Side chain substitutions in a nanobody designed against a DUF4440 protein

The nanobody covers a mixed surface on its target, a DUF4440 domain-containing protein from Desulfuromonadia. A helix bearing acidic and nonpolar side chains lies beside strands rich in aromatic and aliphatic ones, and lysines and arginines flank the site.

Target sequence: MRSLLALLALLCLAGCSTERRAVEDVMRLREKALATADAPLYASLLSSAYRDKGKDYTAERAELEGMIRGFGPVSYRSLDRTVTVHGADATVAGRYALKVTFRGRPLELAGEETIHLHRETGGWKIVGGL

Starting nanobody sequence: EVQLVESGGGVVQPGGSLRLSCAASGFILGGYNMSWVRQAPGKGPEWVSWISQHFGIIFYADSVKGRFTISRDNSKNTLYLQMNSLRPEDTALYYCARDGFEGDTVVIDYSSQGTLVTVSS

Predicted complex (target, then binder):
């Protein structure tokens, strides 16, 4: 009885660690999509249920694709990052630094973001915060 | 109804300062690319500055860099342009705009009517 409960607890801990890693993989793919100006890859990370600041998936996807085409490659670097997983919901919060060339000018900035994700059949997807 | 209403224009002497405000209604300002555009007498429109939705990337025209500062206050849903060290060539109609992308090109979705800034002694 206690050995079975301990085994089930270990499987739960491994599953929670696996989910945190899966969320971090989405963030790594986002960074790659920015660095390579890969609009299809970036769009694939968004949930069709995306909703934030009065914008839905269709509007946000169109803006992201336009941004990537307009800026080209964007060097994104996380300065710190906190990943919180709660059931099928996750939050990635932290500071970042950017380098981008826009209209022939190198630009550098730092910022903060909070990205919201939800677990779907096809994996974790971004649902807000962009 | 999307609306942009600007204010703060007027007459100033060279070297003076003005702050333009642009109050947005009908949308959340922080969710969009925003810009200040000016049109001098007899000339075409010029993007003076803009701020992107994603990451808040800021651009300035060479003619104003170091003198003008774009900012936004999301709690007031308002965009600002601080104009310092004003010169006679800054004389223009200034208006704010909500911008979008059409391919790789920035285009205006909505704009305000404009406020006149006159810099003369």
């Amino acid at each position: 009885m206690r050995s079975l409960l301990a085994l089930l607890a270990l499987l739960c801990l491994a599953g929670c660690s696996t989910e945190r890693r899966a969320v971090e993989d989405v963030m790594r793919l986002r960074e790659k999509a920015l660095a390579t100006a890969d609009a299809p890859l970036y769009a694939s990370l968004l949930s069709s249920a995306y909703r934030d600041k009065g914008k839905d998936y269709t509007a946000e996807r169109a803006e992201l694709e336009g941004m990537i085409r307009g800026f080209g490659p964007v060097s994104y670097r996380s300065l710190d990052r906190t990943v919180t997983v709660h059931g099928a919901d996750a939050t990635v919060a932290g500071r970042y630094a950017l380098k981008v060339t826009f209209r022939g000018r190198p630009l550098e900035l730092a910022g903060e973001e909070t990205i919201h994700l939800h677990r779907e059949t096809g994996g974790w997807k971004i649902v807000g915060g962009l | 109804e999307v609306q942009l209403v600007e204010s703060g224009g007027g007459v100033v002497q060279p070297g003076g300062s003005l702050r333009l405000s642009c109050a947005a209604s009908g949308f959340i300002l922080g969710g969009y690319n925003m810009s200040w555009v000016r049109q001098a007498p007899g000339k075409g429109p010029e993007w003076v500055s803009w701020i992107s939705q994603h990451f808040g990337i800021i651009f300035y025209a060479d003619s104003v860099k170091g003198r003008f500062t774009i900012s936004r206050d999301n709690s007031k849903n308002t965009l600002y342009l601080q104009m310092n060290s004003l010169r006679p060539e800054d004389t223009a109609l200034y208006y704010c705009a909500r911008d979008g992308f059409e391919g790789d090109t920035v285009v205006i979705d909505y704009s305000s009517q404009g406020t006149l800034v006159t810099v003369s002694s």

All structures and outcomes here come from computer prediction, and none has been measured. Residues are numbered sequentially along each chain, without an antibody numbering scheme.

In the starting model, binder I28, G31 and Y32 meet the target loop carrying K53 and K55. Binder N33, Q53, H54 and F101 lie along the helix, while W50, F55, I57 and F59 reach the strands. This design is the first lead, and each variant is made from the current lead and compared with it.

G31→F causes a large predicted loss. Binder G31 hydrogen bonds through its backbone to target K55, and with phenylalanine there the nanobody cannot be placed reliably. The position may lack room for a side chain or need a backbone shape that favors glycine.

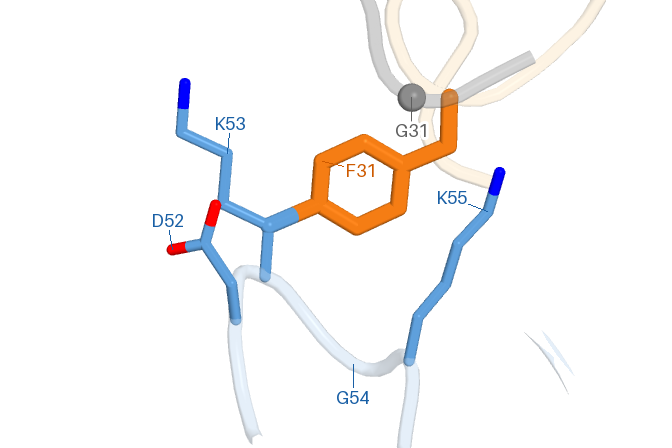
G31→F near target K53, G54 and K55, with the old residue in gray, the new side chain in orange and target residues in blue. Each close-up shows one of several predicted models, with close polar atoms joined by dashes; a bond that most other predictions lack is treated as absent in the text.

With I28→T + I58→N, predicted binding is weaker. Binder residue 28 still rests against target K53, and residue 58 still only grazes target L107, so the contacts offer no explanation. Both substitutions make a nonpolar side chain polar, and either could be responsible.

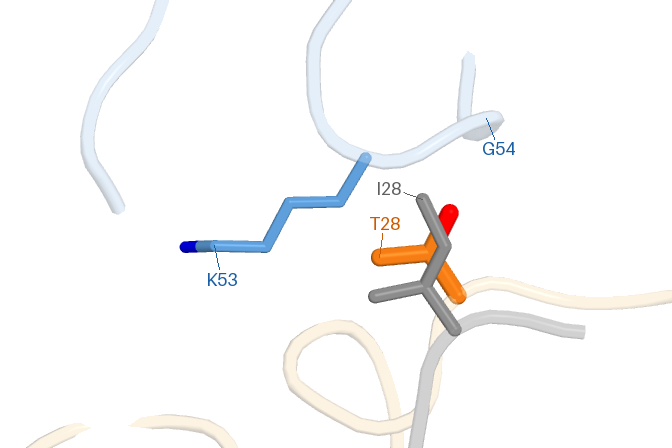
I28→T beside target K53 and G54.

Y32→E + F55→W increases predicted affinity, and the variant becomes the current lead. Where binder Y32 leaned on target K55, E32 forms a salt bridge with it. Binder W55 keeps the phenylalanine's contacts with target L34, Y76, Y96 and L98 and also reaches M67 and V74. Binder Q53 and H54 gain packing against target K55 and E63, respectively. Charge pairing and a better filled hydrophobic pocket are both plausible causes, but their shares cannot be separated.

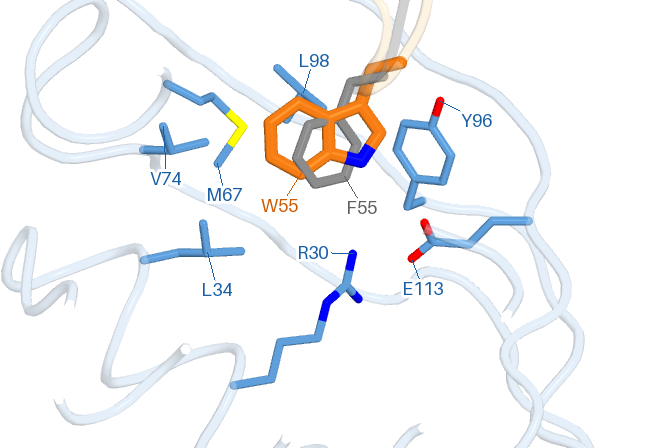
F55→W among target L34, M67, V74, Y96 and L98.

W55→S + D104→S is predicted to be very harmful, and no dependable complex emerges. Binder W55 filled the hydrophobic pocket, which a small polar serine cannot do, whereas D104 only brushed target R69 and G70. The missing ring is the likelier cause, though the pair does not isolate it.

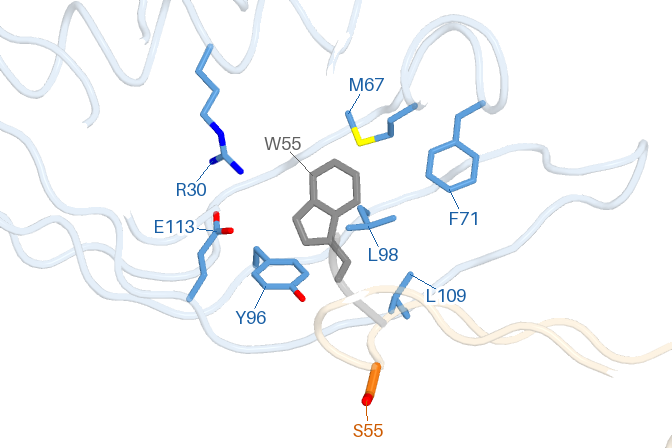
W55→S, laid onto the earlier design's pose, with target M67, F71, Y96 and L98.

Predicted affinity decreases sharply with F101→S. The binder's ring lay on the target helix across E63, G66, M67 and G70, but the serine makes only glancing contact with target R103. Glycines leave a helix face open, and covering it probably takes a broad side chain.

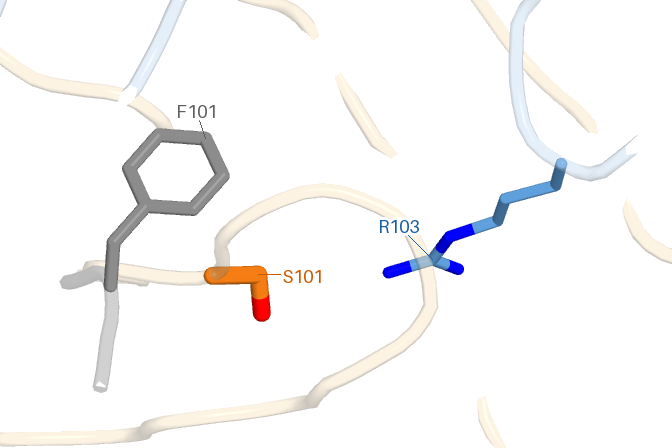
F101→S near target R103, with the old binder laid onto the new pose.

G103→Q leaves predicted binding about the same and is not kept. Binder G103 skimmed target G66 and R69, while the glutamine lies against target F102 and R103 and hydrogen bonds to the latter. These contacts may only repay the cost of ordering a flexible side chain and removing its water.

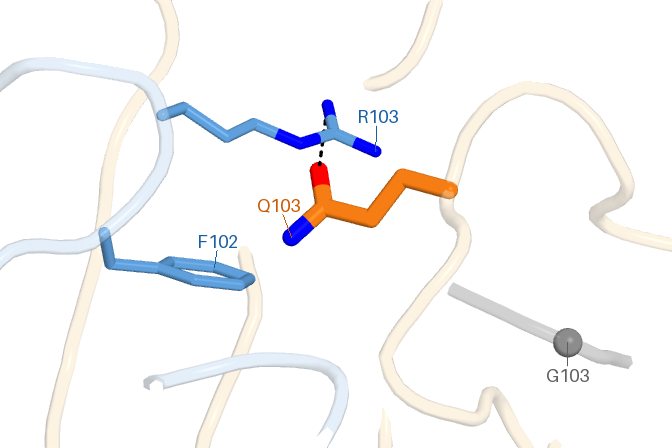
G103→Q with target F102 and R103, the old binder laid onto the new pose.

I57→V brings a predicted gain and is carried forward. Valine touches target F71 and L109 just as isoleucine did, and binder W55 now also meets F71. Trimming a carbon may let the neighboring tryptophan settle more closely, so a substitution can act through a residue other than its own.

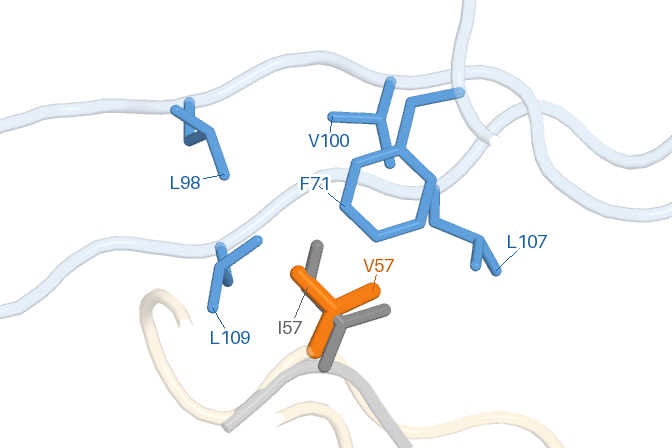
I57→V among target F71, L98, V100, L107 and L109.

Predicted binding is much weaker with G31→D. The lead's backbone hydrogen bond to target K55 gives way to a complex too uncertain to interpret. An acid might seem suited to the target's nearby lysines, but aspartate fares like phenylalanine, suggesting that glycine's size or flexibility is what matters.

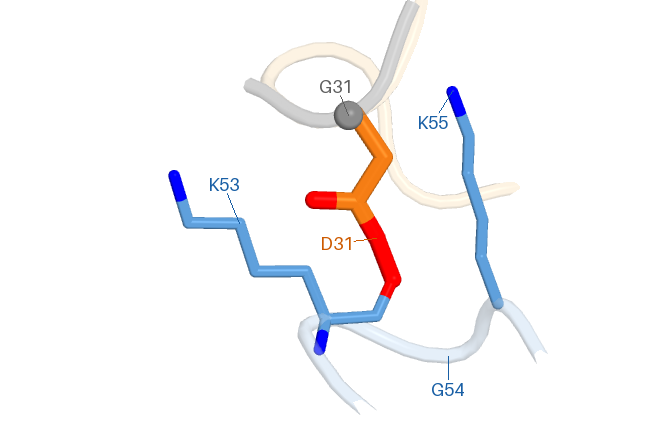
G31→D beside target K53, G54 and K55.

H54→Y + V57→I produces a large predicted loss. Binder Y54 hydrogen bonds to target Y42 in place of E60 and loses L130, while I57 adds target V100 and L107. The nanobody shifts, gaining a salt bridge from its D104 to target R103 but losing, among other contacts, those of its I28 with target K53 and its N33 with target E63. Restoring isoleucine undoes an earlier gain, and the bulkier tyrosine may add to the cost.

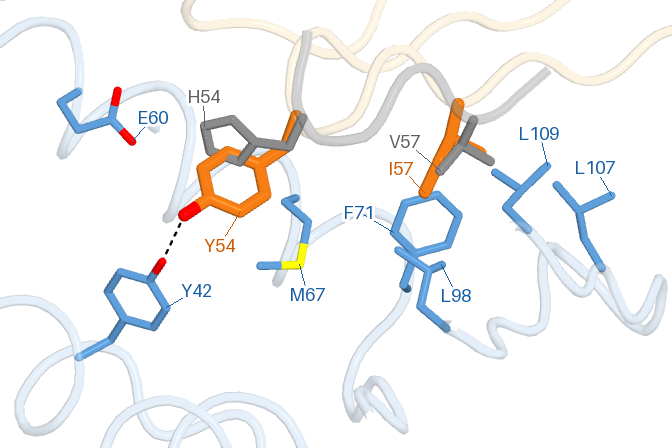
H54→Y + V57→I with target Y42, E60, M67, F71 and L107.

F101→W is predicted to be helpful and joins the current lead. Tryptophan keeps the packing on target G66, M67 and G70, extends to target F102 and hydrogen bonds to target E63. Binder V57 also gains target V100, and binder D104 gains target R69. An indole offers a broad face and an NH donor, which seems to suit an open helix surface with an acid beside it.

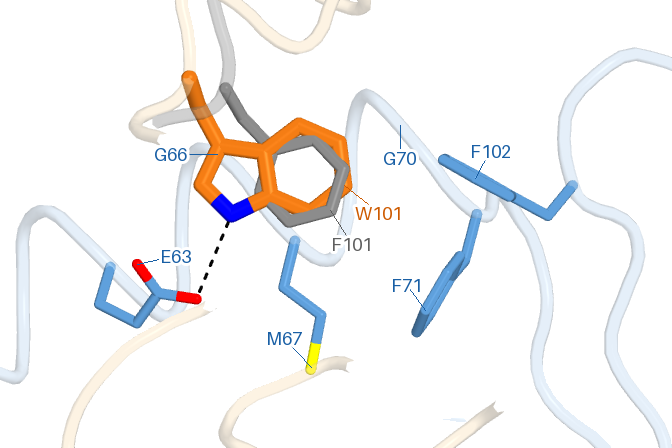
F101→W with target E63, G66, M67, G70 and F102.

Q53→Y + D104→S is predicted to be harmless but no improvement, so the lead stands. Binder Y53 retains the glutamine's contact with target K55 and hydrogen bond to E60, and adds packing on target K53, E60 and E63. Binder S104 has only a faint contact with target R69, and binder W55 loses a hydrogen bond to target E113. The substitutions may each be neutral or may offset one another.

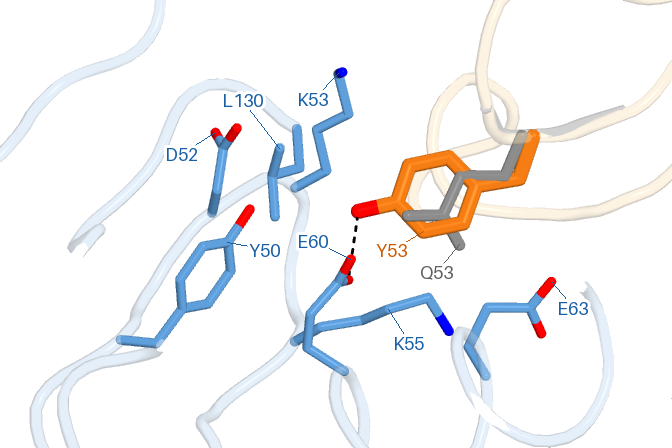
Q53→Y among target K53, K55, E60 and E63.

With W50→M, predicted affinity decreases greatly. Binder W50 spanned target F71 and F102, but methionine reaches only F102. Binder F59 trades target R103 and R105 for F71, and binder V57 loses target V100, although binder G103 gains a backbone hydrogen bond to target R103. The rigid ring probably organizes this cluster in a way that a flexible chain cannot.

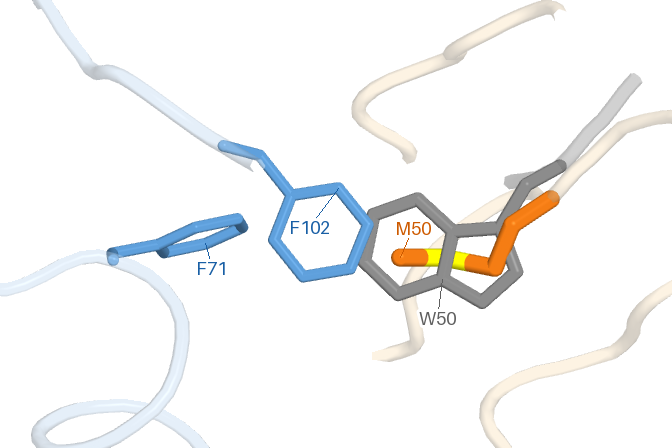
W50→M beside target F71 and F102.

N33→H weakens predicted binding. Histidine preserves the asparagine's hydrogen bond to target E63 and adds packing against it. Elsewhere, binder V57 gains target L107 and binder D104 loses target R69. These small changes do not clearly account for the result.

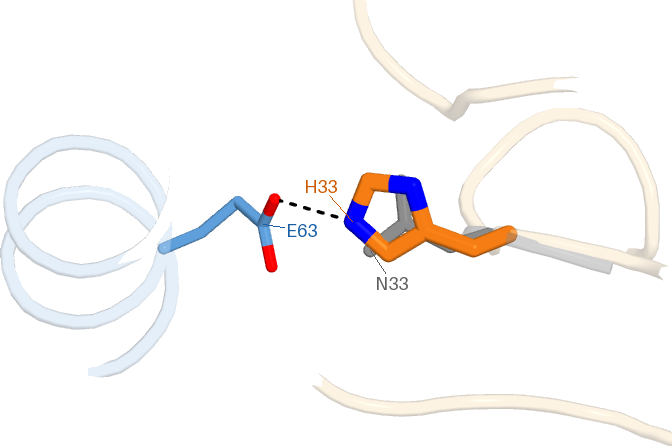
N33→H next to target E63.

On its own, H54→Y is predicted to be very harmful. Binder H54 hydrogen bonded to target E60 while nestling among E63, L64, M67 and L130, and the tyrosine variant has no trustworthy placement. Tyrosine is thus enough for a large loss without V57→I, probably because it is too long for this recess.

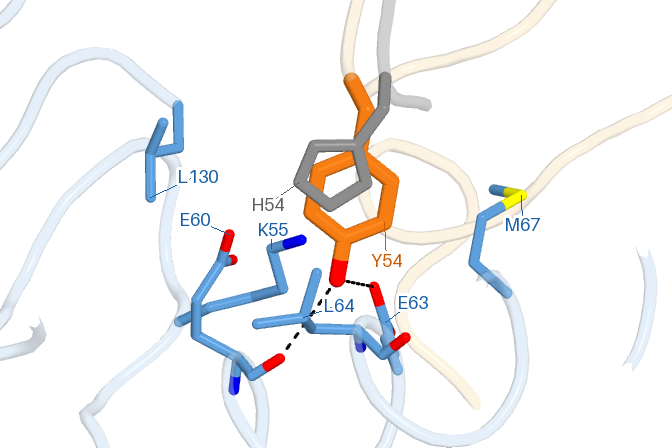
H54→Y among target E60, E63, L64, M67 and L130.

D104→N gives a large predicted loss. Binder D104 rested on target R69, whereas asparagine finds no lasting partner. The nanobody shifts, its E32 loses the salt bridge to target K55, and its V57 and V106 lose target V100 and F102, respectively. Lost charge is an incomplete explanation, since serine was tolerated here alongside Q53→Y, and the cause of the shift remains unclear.

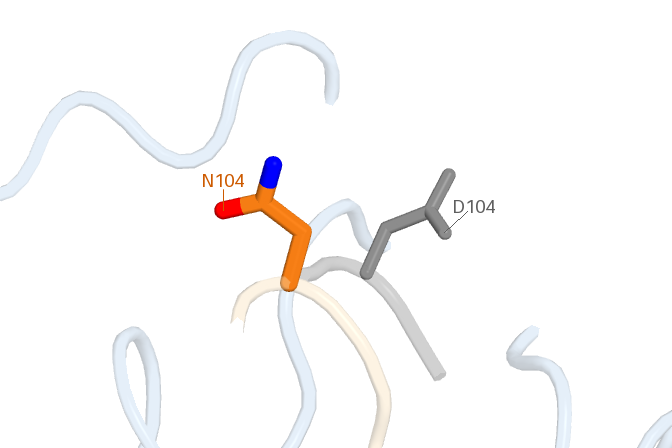
D104→N, with the old binder laid onto the new pose and no target residue near enough to draw.

S52→Y makes predicted binding much weaker. Binder S52 scarcely reached target F71, while tyrosine presses against E63, M67 and F71 and hydrogen bonds to E63. Binder F59 gains target L107, but binder W55 loses target F71, and binder W47 loses target F102 and R103. The new ring appears to make its contacts at the expense of established ones.

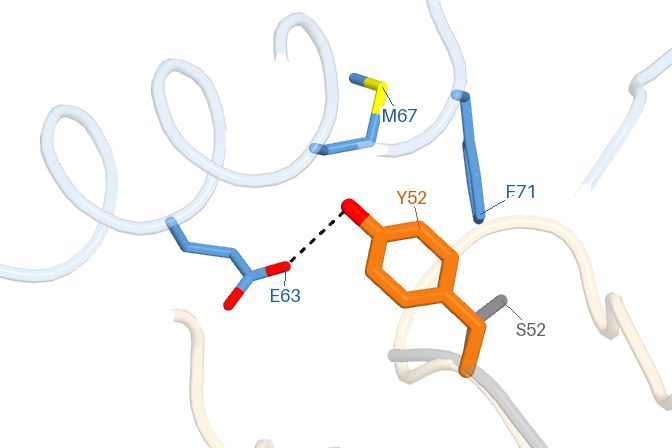
S52→Y with target E63, M67 and F71.

The best design overall carries Y32→E + F55→W + I57→V + F101→W. Its interface is modelled with confidence, and its predicted binding is much stronger than that of the starting nanobody.

Final nanobody sequence: EVQLVESGGGVVQPGGSLRLSCAASGFILGGENMSWVRQAPGKGPEWVSWISQHWGVIFYADSVKGRFTISRDNSKNTLYLQMNSLRPEDTALYYCARDGWEGDTVVIDYSSQGTLVTVSS

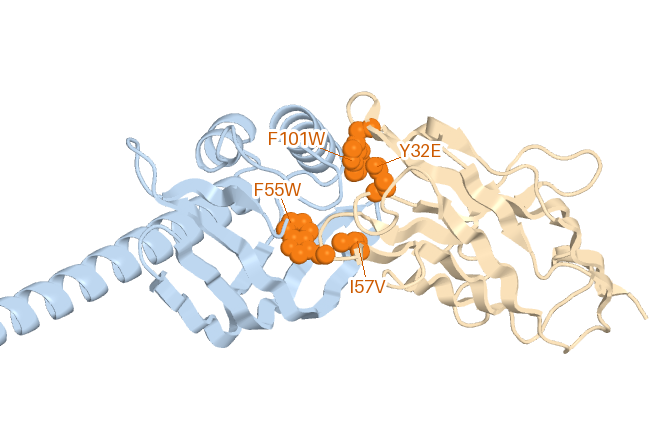
The final complex, with the target in pale blue, the binder in pale orange and the side chains that differ from the start as orange spheres.

Against this target, the predictions favor a core of large aromatic side chains: binder W55 in the pocket lined by target L34, Y76, Y96 and L98, binder W50 across target F71 and F102, and binder W101 over target G66 and G70. Beside them, they prefer compact binder residues, with valine over isoleucine at 57 and serine over tyrosine at 52.

Around that core, the favored design matches the target's polar groups. Binder H54 and N33 hydrogen bond to target E60 and E63, binder G31 offers its backbone to target K55, and binder E32 and D62 pair with target K55 and R105. Of these, E32 was introduced only together with W55, and D62 was never varied. Aspartate is the safest choice at binder 104, while 103 accepts glutamine and 53 appears to accept tyrosine.

The predictions argue against adding a side chain at binder 31, enlarging 33, 52 or 54, placing asparagine at 104, making both 28 and 58 polar, or replacing core rings with small or flexible groups. Extra contacts alone do not ensure a predicted gain, and a larger side chain seems to help only where it fits without disturbing its neighbors.